# Designing a minibinder for a Fis family transcriptional regulator

The target is a Fis family transcriptional regulator from Burkholderiaceae, or possibly one domain of it.

Target sequence: MSKRRRHRGRPARETGALPSVIRFSRGAELQLQLVPHVELEKLRDGTATEESWHTLAFRINVGQMLAQQHFAHAGDVLDAMARGVVAVAEVGKRFRRVGRFGCTGDEFRAIGAALTLTDDMQEATTRRQQLHATQTVYALATQRGAAATGELLPTRHA

Starting binder sequence: FYLYFFFEVLFQMKDIYRDLGIKILKILEEIFDDEGKDFDKYLKKLKKNVKEAAKKNKGSSEDADEIIKLLKAALKDINKEFKKEKKKK

Every structure and binding effect described here is predicted by computation rather than measured in a laboratory.

## Round 1: Gln12→Gly

Does Gln12→Gly give the binder better predicted affinity than the starting design has?

Result: No, poorer predicted affinity. Gln12, in the binder's first helix, rests against target His54, and the glycine variant has no reliably modelled binding position. Glycine removes the side chain and tends to loosen helices, either of which could explain the loss. The starting sequence remains the working design.

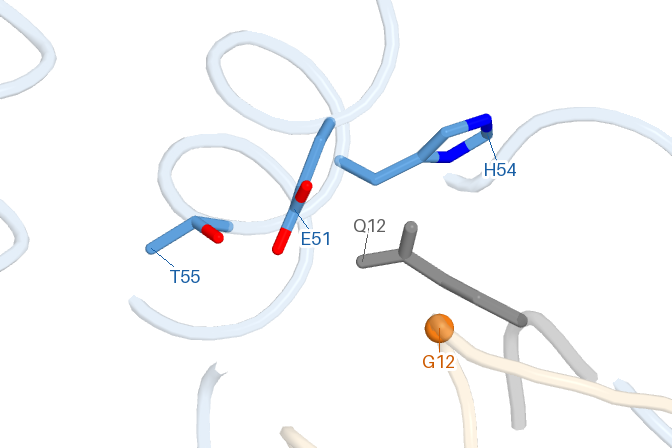
Gln12→Gly near target Glu51, His54 and Thr55, with the old side chain gray, the new one orange and target residues blue. In every panel, a dashed line is a polar contact in that particular model; a bond that most other predictions lack is treated as absent in the text.

## Round 2: Phe32→Asp

Is the Phe32→Asp variant predicted to bind more tightly than the working design?

Result: No, less tightly. Phe32, in the binder's second helix, lies against target Arg128 and Leu131. With aspartate, the binder cannot be placed with confidence. A negative charge might seem to suit the arginine, but the ring's nonpolar cover for the leucine probably matters more. The substitution is dropped.

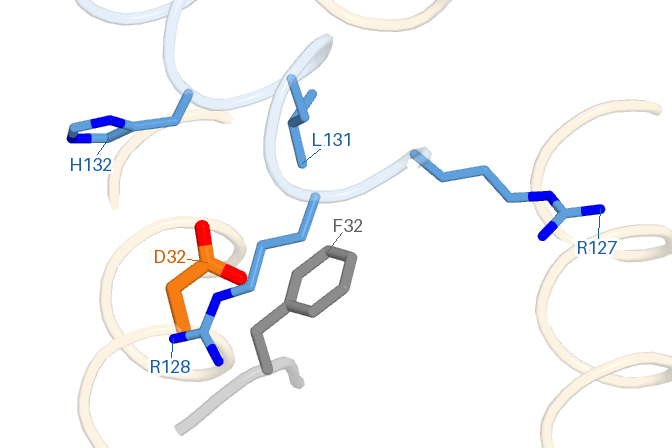
Phe32→Asp beside target Arg127, Arg128, Leu131 and His132.

## Round 3: Lys14→Phe and Leu25→Lys

What is the predicted binding verdict on Lys14→Phe with Leu25→Lys?

Result: Unfavorable, with weaker binding predicted. The binder's loop residue Lys14 touches target Glu14, while Leu25 in the second helix meets target Gln135 and Tyr138. No dependable complex emerges for the variant. Removing a positive charge near a glutamate could hurt, as could charging a nonpolar contact. Neither substitution is kept.

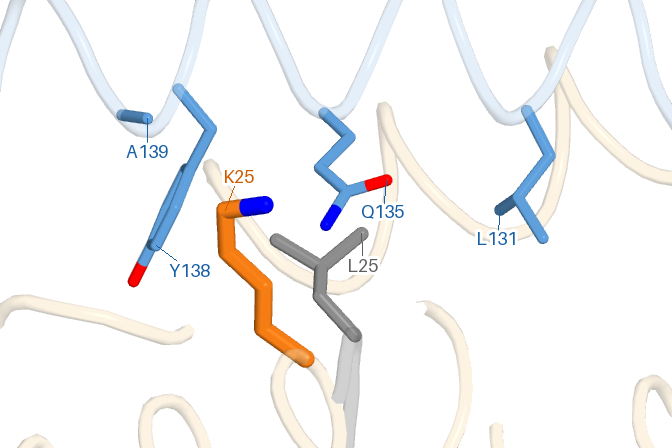
Leu25→Lys near target Leu131, Gln135, Tyr138 and Ala139.

## Round 4: Tyr2→Met, Tyr4→Arg and Met13→Phe

Are Tyr2→Met, Tyr4→Arg and Met13→Phe together expected to enhance or reduce affinity?

Result: Expected to reduce it. In the working design, Tyr2 touches target Leu32, Tyr4 hydrogen-bonds to target Arg59, and Met13 sits against target Pro19. The variant's placement is uncertain, so its contacts cannot show which substitution is responsible. The working design stands.

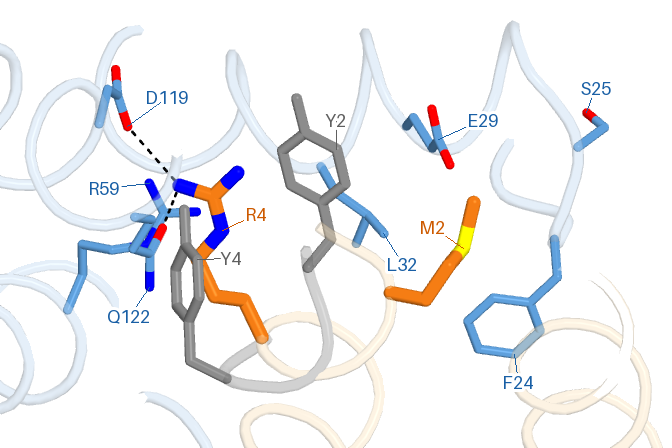
Tyr4→Arg and Tyr2→Met with target Phe24, Leu32, Arg59 and Gln122.

## Round 5: Tyr2→Ser, Met13→Val and Asn57→Ala

Are Tyr2→Ser, Met13→Val and Asn57→Ala good or bad news for predicted binding?

Result: Bad news, as predicted binding suffers. The binder's loop residue Asn57 only grazes target Gly16, but Tyr2 and Met13 cover target Leu32 and Pro19. Shorter side chains may fail to reach those nonpolar partners, though the variant gives no trustworthy arrangement to check. All three are discarded.

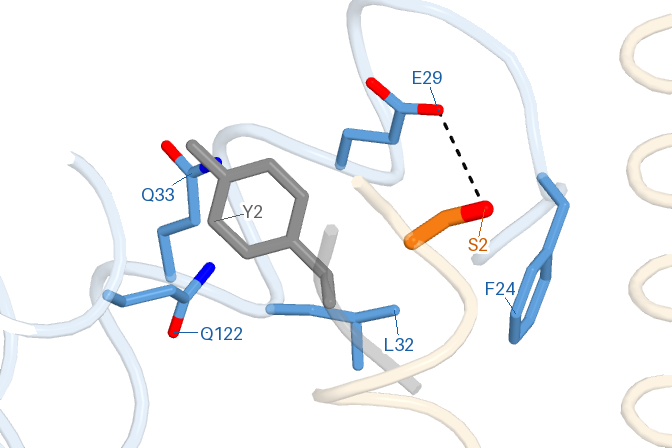
Tyr2→Ser near target Phe24, Glu29, Leu32 and Gln33.

## Round 6: Glu8→Ile

Is the Glu8→Ile variant likely to gain or lose affinity?

Result: Likely neither; affinity probably holds. Glu8, in the binder's first helix, hydrogen-bonds to the side chain and backbone of target Thr55 and touches target Phe58. Isoleucine gives up the hydrogen bonds but still contacts both residues. This suggests that the bonds add little, perhaps because they barely repay stripping water from a charged group. The working design is unchanged.

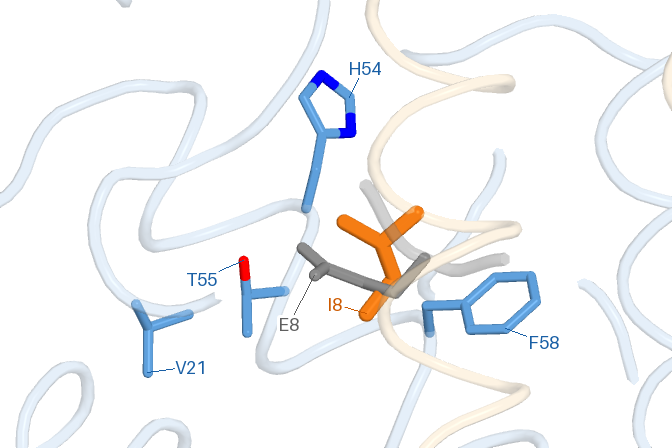
Glu8→Ile beside target Val21, His54, Thr55 and Phe58.

## Round 7: Tyr2→Trp, Phe6→Tyr and Leu10→Glu

Do Tyr2→Trp, Phe6→Tyr and Leu10→Glu give better predicted affinity than the working design has?

Result: No, poorer predicted affinity. All three lie in the binder's first helix, where Tyr2 meets target Leu32, and Phe6 and Leu10 just brush target Ile22 and Tyr138. The variant finds no convincing position. Added polarity may disturb this largely nonpolar helix, but no single cause is isolated, and the set is dropped.

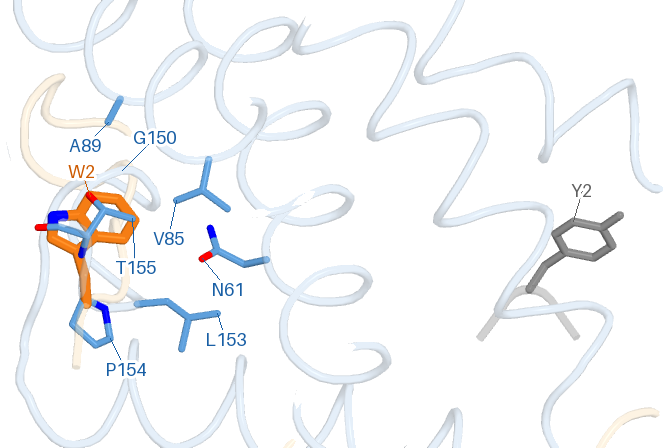
Tyr2→Trp, overlaid on the earlier design's position, with target Asn61, Val85, Ala89 and Leu153.

## Round 8: Glu8→Thr

Is the Glu8→Thr variant predicted to bind more tightly than the working design?

Result: Yes, more tightly. Threonine touches target Thr55 but loses glutamate's hydrogen bonds and its contact with target Phe58. Elsewhere, binder Phe1, Leu3 and Phe5 gain contacts with target Gln33, Leu131 and Ile22, respectively, while binder Ile22 leaves target Thr142.

Since isoleucine made no real difference, removing the charge is probably not the whole explanation. Threonine's smaller size may let the helix settle closer. Thr8 enters the working design.

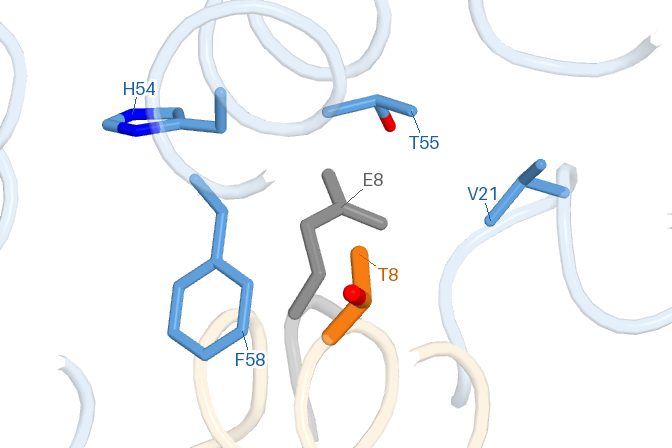
Glu8→Thr beside target Val21, His54, Thr55 and Phe58.

## Round 9: Tyr4→Arg and Glu29→Asp

What is the predicted binding verdict on Tyr4→Arg with Glu29→Asp?

Result: Favorable, with stronger binding predicted. Tyr4 lies against target Phe58 and Arg59. Arg4 instead touches target Gln33 and Gln122 and forms a salt bridge with target Glu123, despite the like charge of Arg59 nearby. In the second helix, Asp29 trades glutamate's salt bridge to target Arg128 and hydrogen bond to target His132 for contact with target Leu131.

The binder shifts, bringing its Phe7 onto target Gln130 and Leu131 and its Val9 onto target Val21. The gain may reflect this reseating, and neither substitution can claim it alone. Arg4 also appeared in round 4's losing set, so context seems to matter. Both substitutions are carried forward.

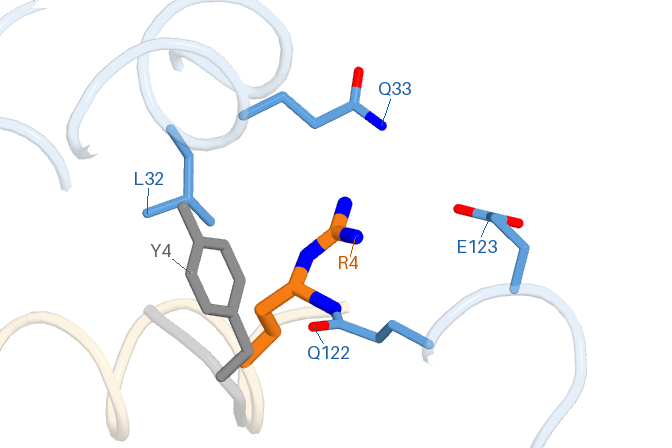
Tyr4→Arg near target Leu32, Gln33, Gln122 and Glu123, with the old binder overlaid on the new position.

## Round 10: Leu10→Pro and Asp63→Glu

Are Leu10→Pro and Asp63→Glu expected to enhance or reduce affinity?

Result: Expected to reduce it greatly. Binder Leu10 rests on target Tyr138, whereas Pro10 meets target His54, Thr55 and Phe58 in a shifted complex. The binder's loop residue Asp63 touches target Leu18, but Glu63 has no stable partner. Proline cannot donate a backbone hydrogen bond, so a distorted first helix is a plausible cause. Neither is kept.

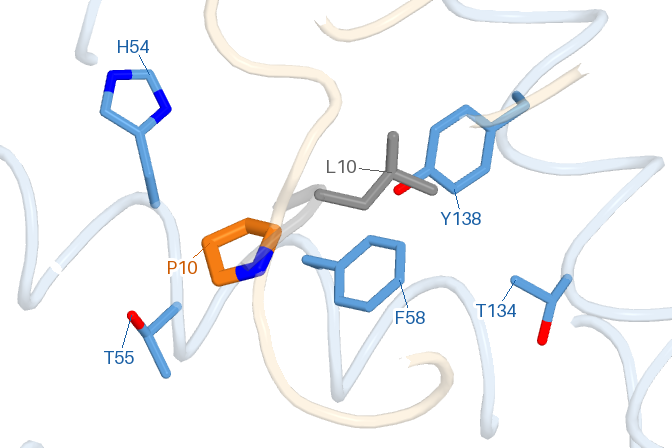
Leu10→Pro with target His54, Thr55, Phe58 and Tyr138.

## Round 11: Leu28→Ala and Asp29→Asn

Are Leu28→Ala and Asp29→Asn good or bad news for predicted binding?

Result: Very bad news, as predicted binding falls sharply. Both binder residues contact target Leu131, and the variant has no credible docked arrangement. Alanine removes nonpolar bulk, while asparagine removes a negative charge near target Arg128. Either could weaken the second helix's hold. The working design stands.

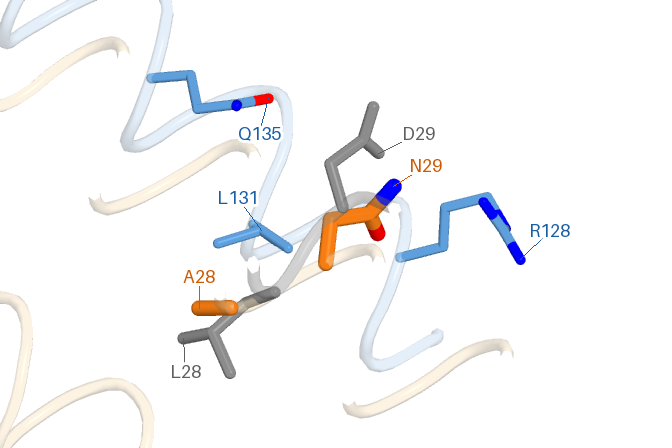
Asp29→Asn and Leu28→Ala near target Arg128, Leu131 and Gln135.

## Round 12: Phe5→Gln, Gln12→Ala and Asp33→Ala

Is the variant with Phe5→Gln, Gln12→Ala and Asp33→Ala likely to gain or lose affinity?

Result: Likely to lose a great deal. Binder Phe5 covers target Val21, Phe24 and Leu32, but glutamine retains only Leu32. Ala12 touches target His54, giving up glutamine's hydrogen bond to target Thr55 and contact with target Pro19. Ala33 loses the salt bridge to target Arg128. The binder shifts, and any of these losses could contribute. The set is discarded.

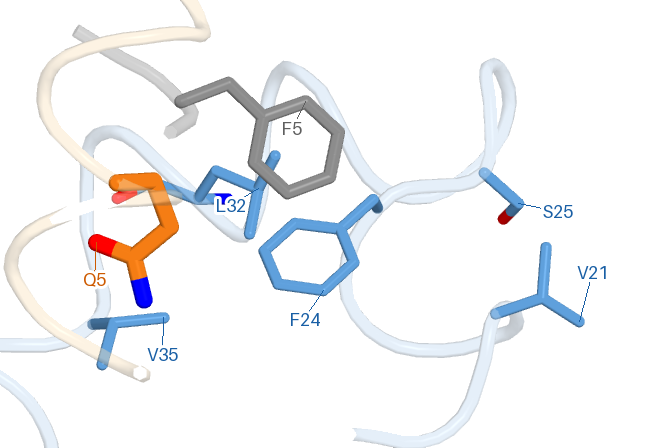
Phe5→Gln beside target Val21, Phe24, Leu32 and Val35.

## Round 13: Phe1→Trp, Tyr17→Trp and Ala64→Pro

Do Phe1→Trp, Tyr17→Trp and Ala64→Pro give better predicted affinity than the working design has?

Result: Yes, better predicted affinity. At the binder's tip, Phe1 touches target Glu29, while the larger Trp1 also reaches target Ser25, Arg26 and Leu32. Trp17, in the second helix, preserves tyrosine's contacts with target Gly16 and Leu18, including the hydrogen bond to Gly16's backbone. Pro64, in the fourth helix, gives up alanine's faint contact with target Leu18.

The binder shifts, and its Tyr2 gains a hydrogen bond to target Arg127. Trp1's broader coverage is a plausible contributor, though it is not tested alone. All three join the working design.

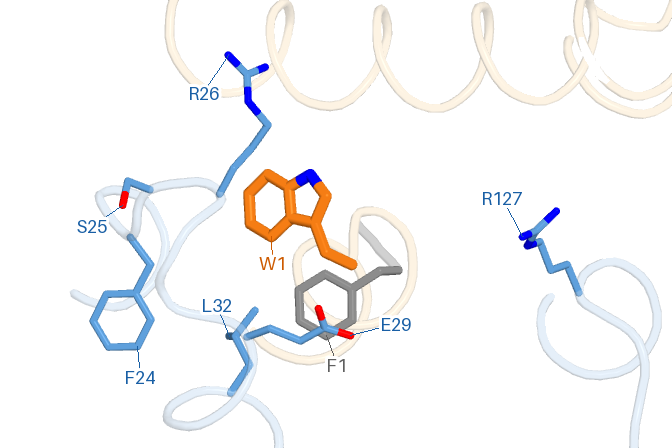
Phe1→Trp with target Ser25, Arg26, Glu29 and Leu32.

## Round 14: Asp15→Tyr and Glu62→Gln

Is the variant with Asp15→Tyr and Glu62→Gln predicted to bind more tightly than the working design?

Result: No, far less tightly. Binder Asp15 only skims target Ala146, but the loop residue Glu62 hydrogen-bonds to the backbone of target Leu18 and forms a salt bridge with target Arg23. The variant cannot be positioned reliably. Neutral glutamine cannot make that bridge, a possible cause, although the bulky tyrosine may also interfere. Both are dropped.

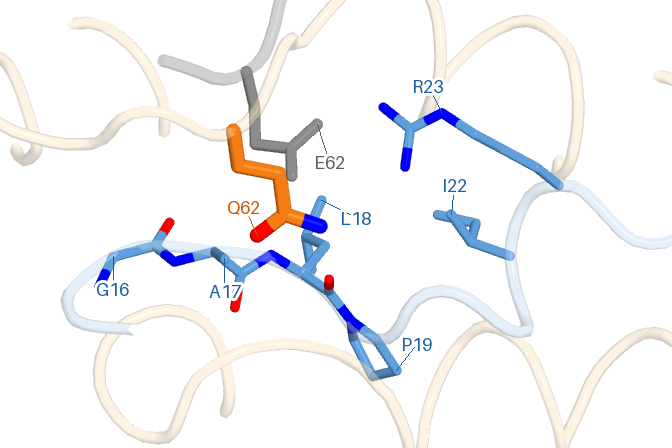
Glu62→Gln near target Gly16, Leu18, Pro19 and Arg23.

## Round 15: Arg4→Phe and Phe5→Gln

What is the predicted binding verdict on Arg4→Phe with Phe5→Gln?

Result: Strongly unfavorable, with much weaker binding predicted. Binder Arg4 now forms a salt bridge with target Glu29 and touches target Leu32 and Gln33. Phe4 moves instead among target Arg59, Val62, Gln122, Gln130 and Thr134, while position 5 leaves target Ile22 for Val35. Binder Trp1 loses target Ser25 and Arg26, and Tyr2 loses its hydrogen bond to target Arg127. Phe4's new contacts apparently cannot compensate, and neither substitution is kept.

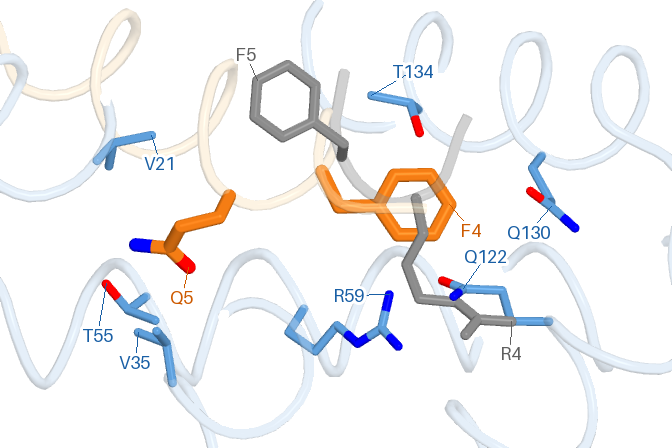
Arg4→Phe and Phe5→Gln near target Val35, Arg59, Gln122 and Thr134, with the old binder overlaid on the new position.

## Round 16: Glu81→Asp

Is Glu81→Asp expected to enhance or reduce affinity?

Result: Expected to reduce it greatly. Both side chains, in the binder's fourth helix, form a salt bridge with target Arg127, so the local contact does not explain the loss. The binder shifts, however, again losing Trp1's contacts with target Ser25 and Arg26 and Tyr2's hydrogen bond to target Arg127. The shorter aspartate may hold the bridge only in a poorer overall arrangement. Glu81 stays.

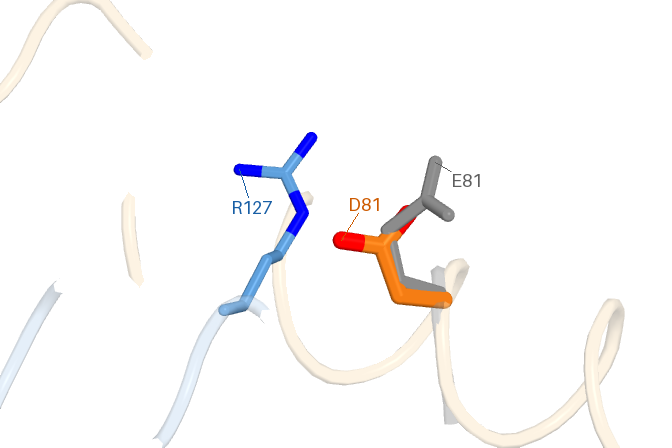
Glu81→Asp beside target Arg127, with the old binder overlaid on the new position.

## Round 17: Arg4→Phe and Arg18→Phe

Are Arg4→Phe and Arg18→Phe good or bad news for predicted binding?

Result: Bad news, as predicted binding declines. Phe4 lies against target Phe58 and Arg59, without arginine's bridge to target Glu29. In the second helix, Phe18 keeps target Tyr138 and adds Ala141, but loses arginine's hydrogen bond to target His54 and contact with Phe58. Trp1 and Tyr2 lose the same contacts as in round 16. The arginines' polar interactions may help orient the binder, and both arginines are retained.

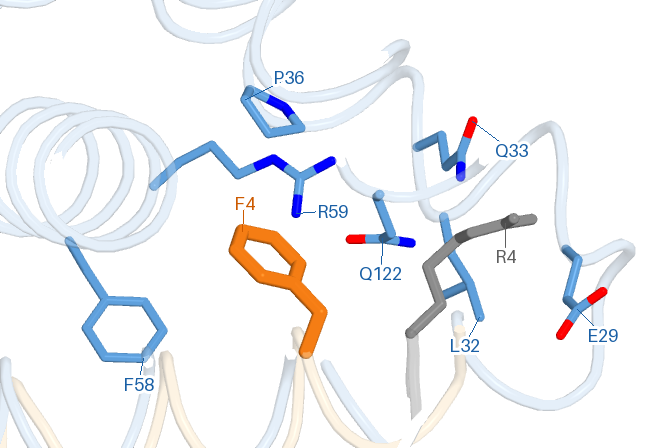
Arg4→Phe with target Glu29, Leu32, Phe58 and Arg59.

## The final design and what the target favors

The best design is the one from round 13, carrying Phe1→Trp, Tyr4→Arg, Glu8→Thr, Tyr17→Trp, Glu29→Asp and Ala64→Pro. It is predicted to bind far better than the starting design, with a confidently modelled interface.

Final binder sequence: WYLRFFFTVLFQMKDIWRDLGIKILKILDEIFDDEGKDFDKYLKKLKKNVKEAAKKNKGSSEDPDEIIKLLKAALKDINKEFKKEKKKK

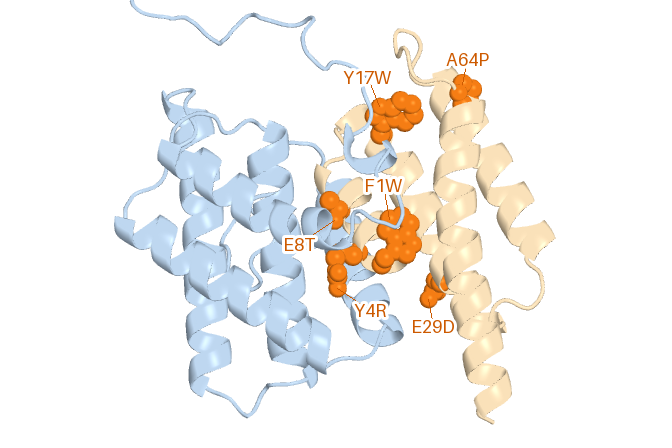
The final complex, with the target pale blue, the binder pale orange and side chains that differ from the start as orange spheres.

The predictions favor nonpolar side chains along the binder's first two helices. Trp1 spreads across target Ser25, Arg26, Glu29 and Leu32. Phe5 and Val9 meet target Ile22, Leu10 and Leu25 meet target Tyr138, and Phe7, Leu28 and Phe32 cover target Leu131. Position 8 does best with a small, uncharged threonine, which ends up against target Val21, Leu32 and Val35.

Around these contacts, the predictions favor complementary charges: binder Arg4 for target Glu29, Glu62 for target Arg23, Asp29 and Asp33 for target Arg128, and Glu81 for target Arg127. Binder Gln12 and Arg18 add hydrogen bonds to target Thr55 and His54, respectively.

Single substitutions argue against glycine at binder position 12, aspartate at 32 and the shorter acid at 81. Combined substitutions argue, less directly, against proline within the first helix, polar or smaller replacements for the nonpolar contacts, and neutralizing the charged partners.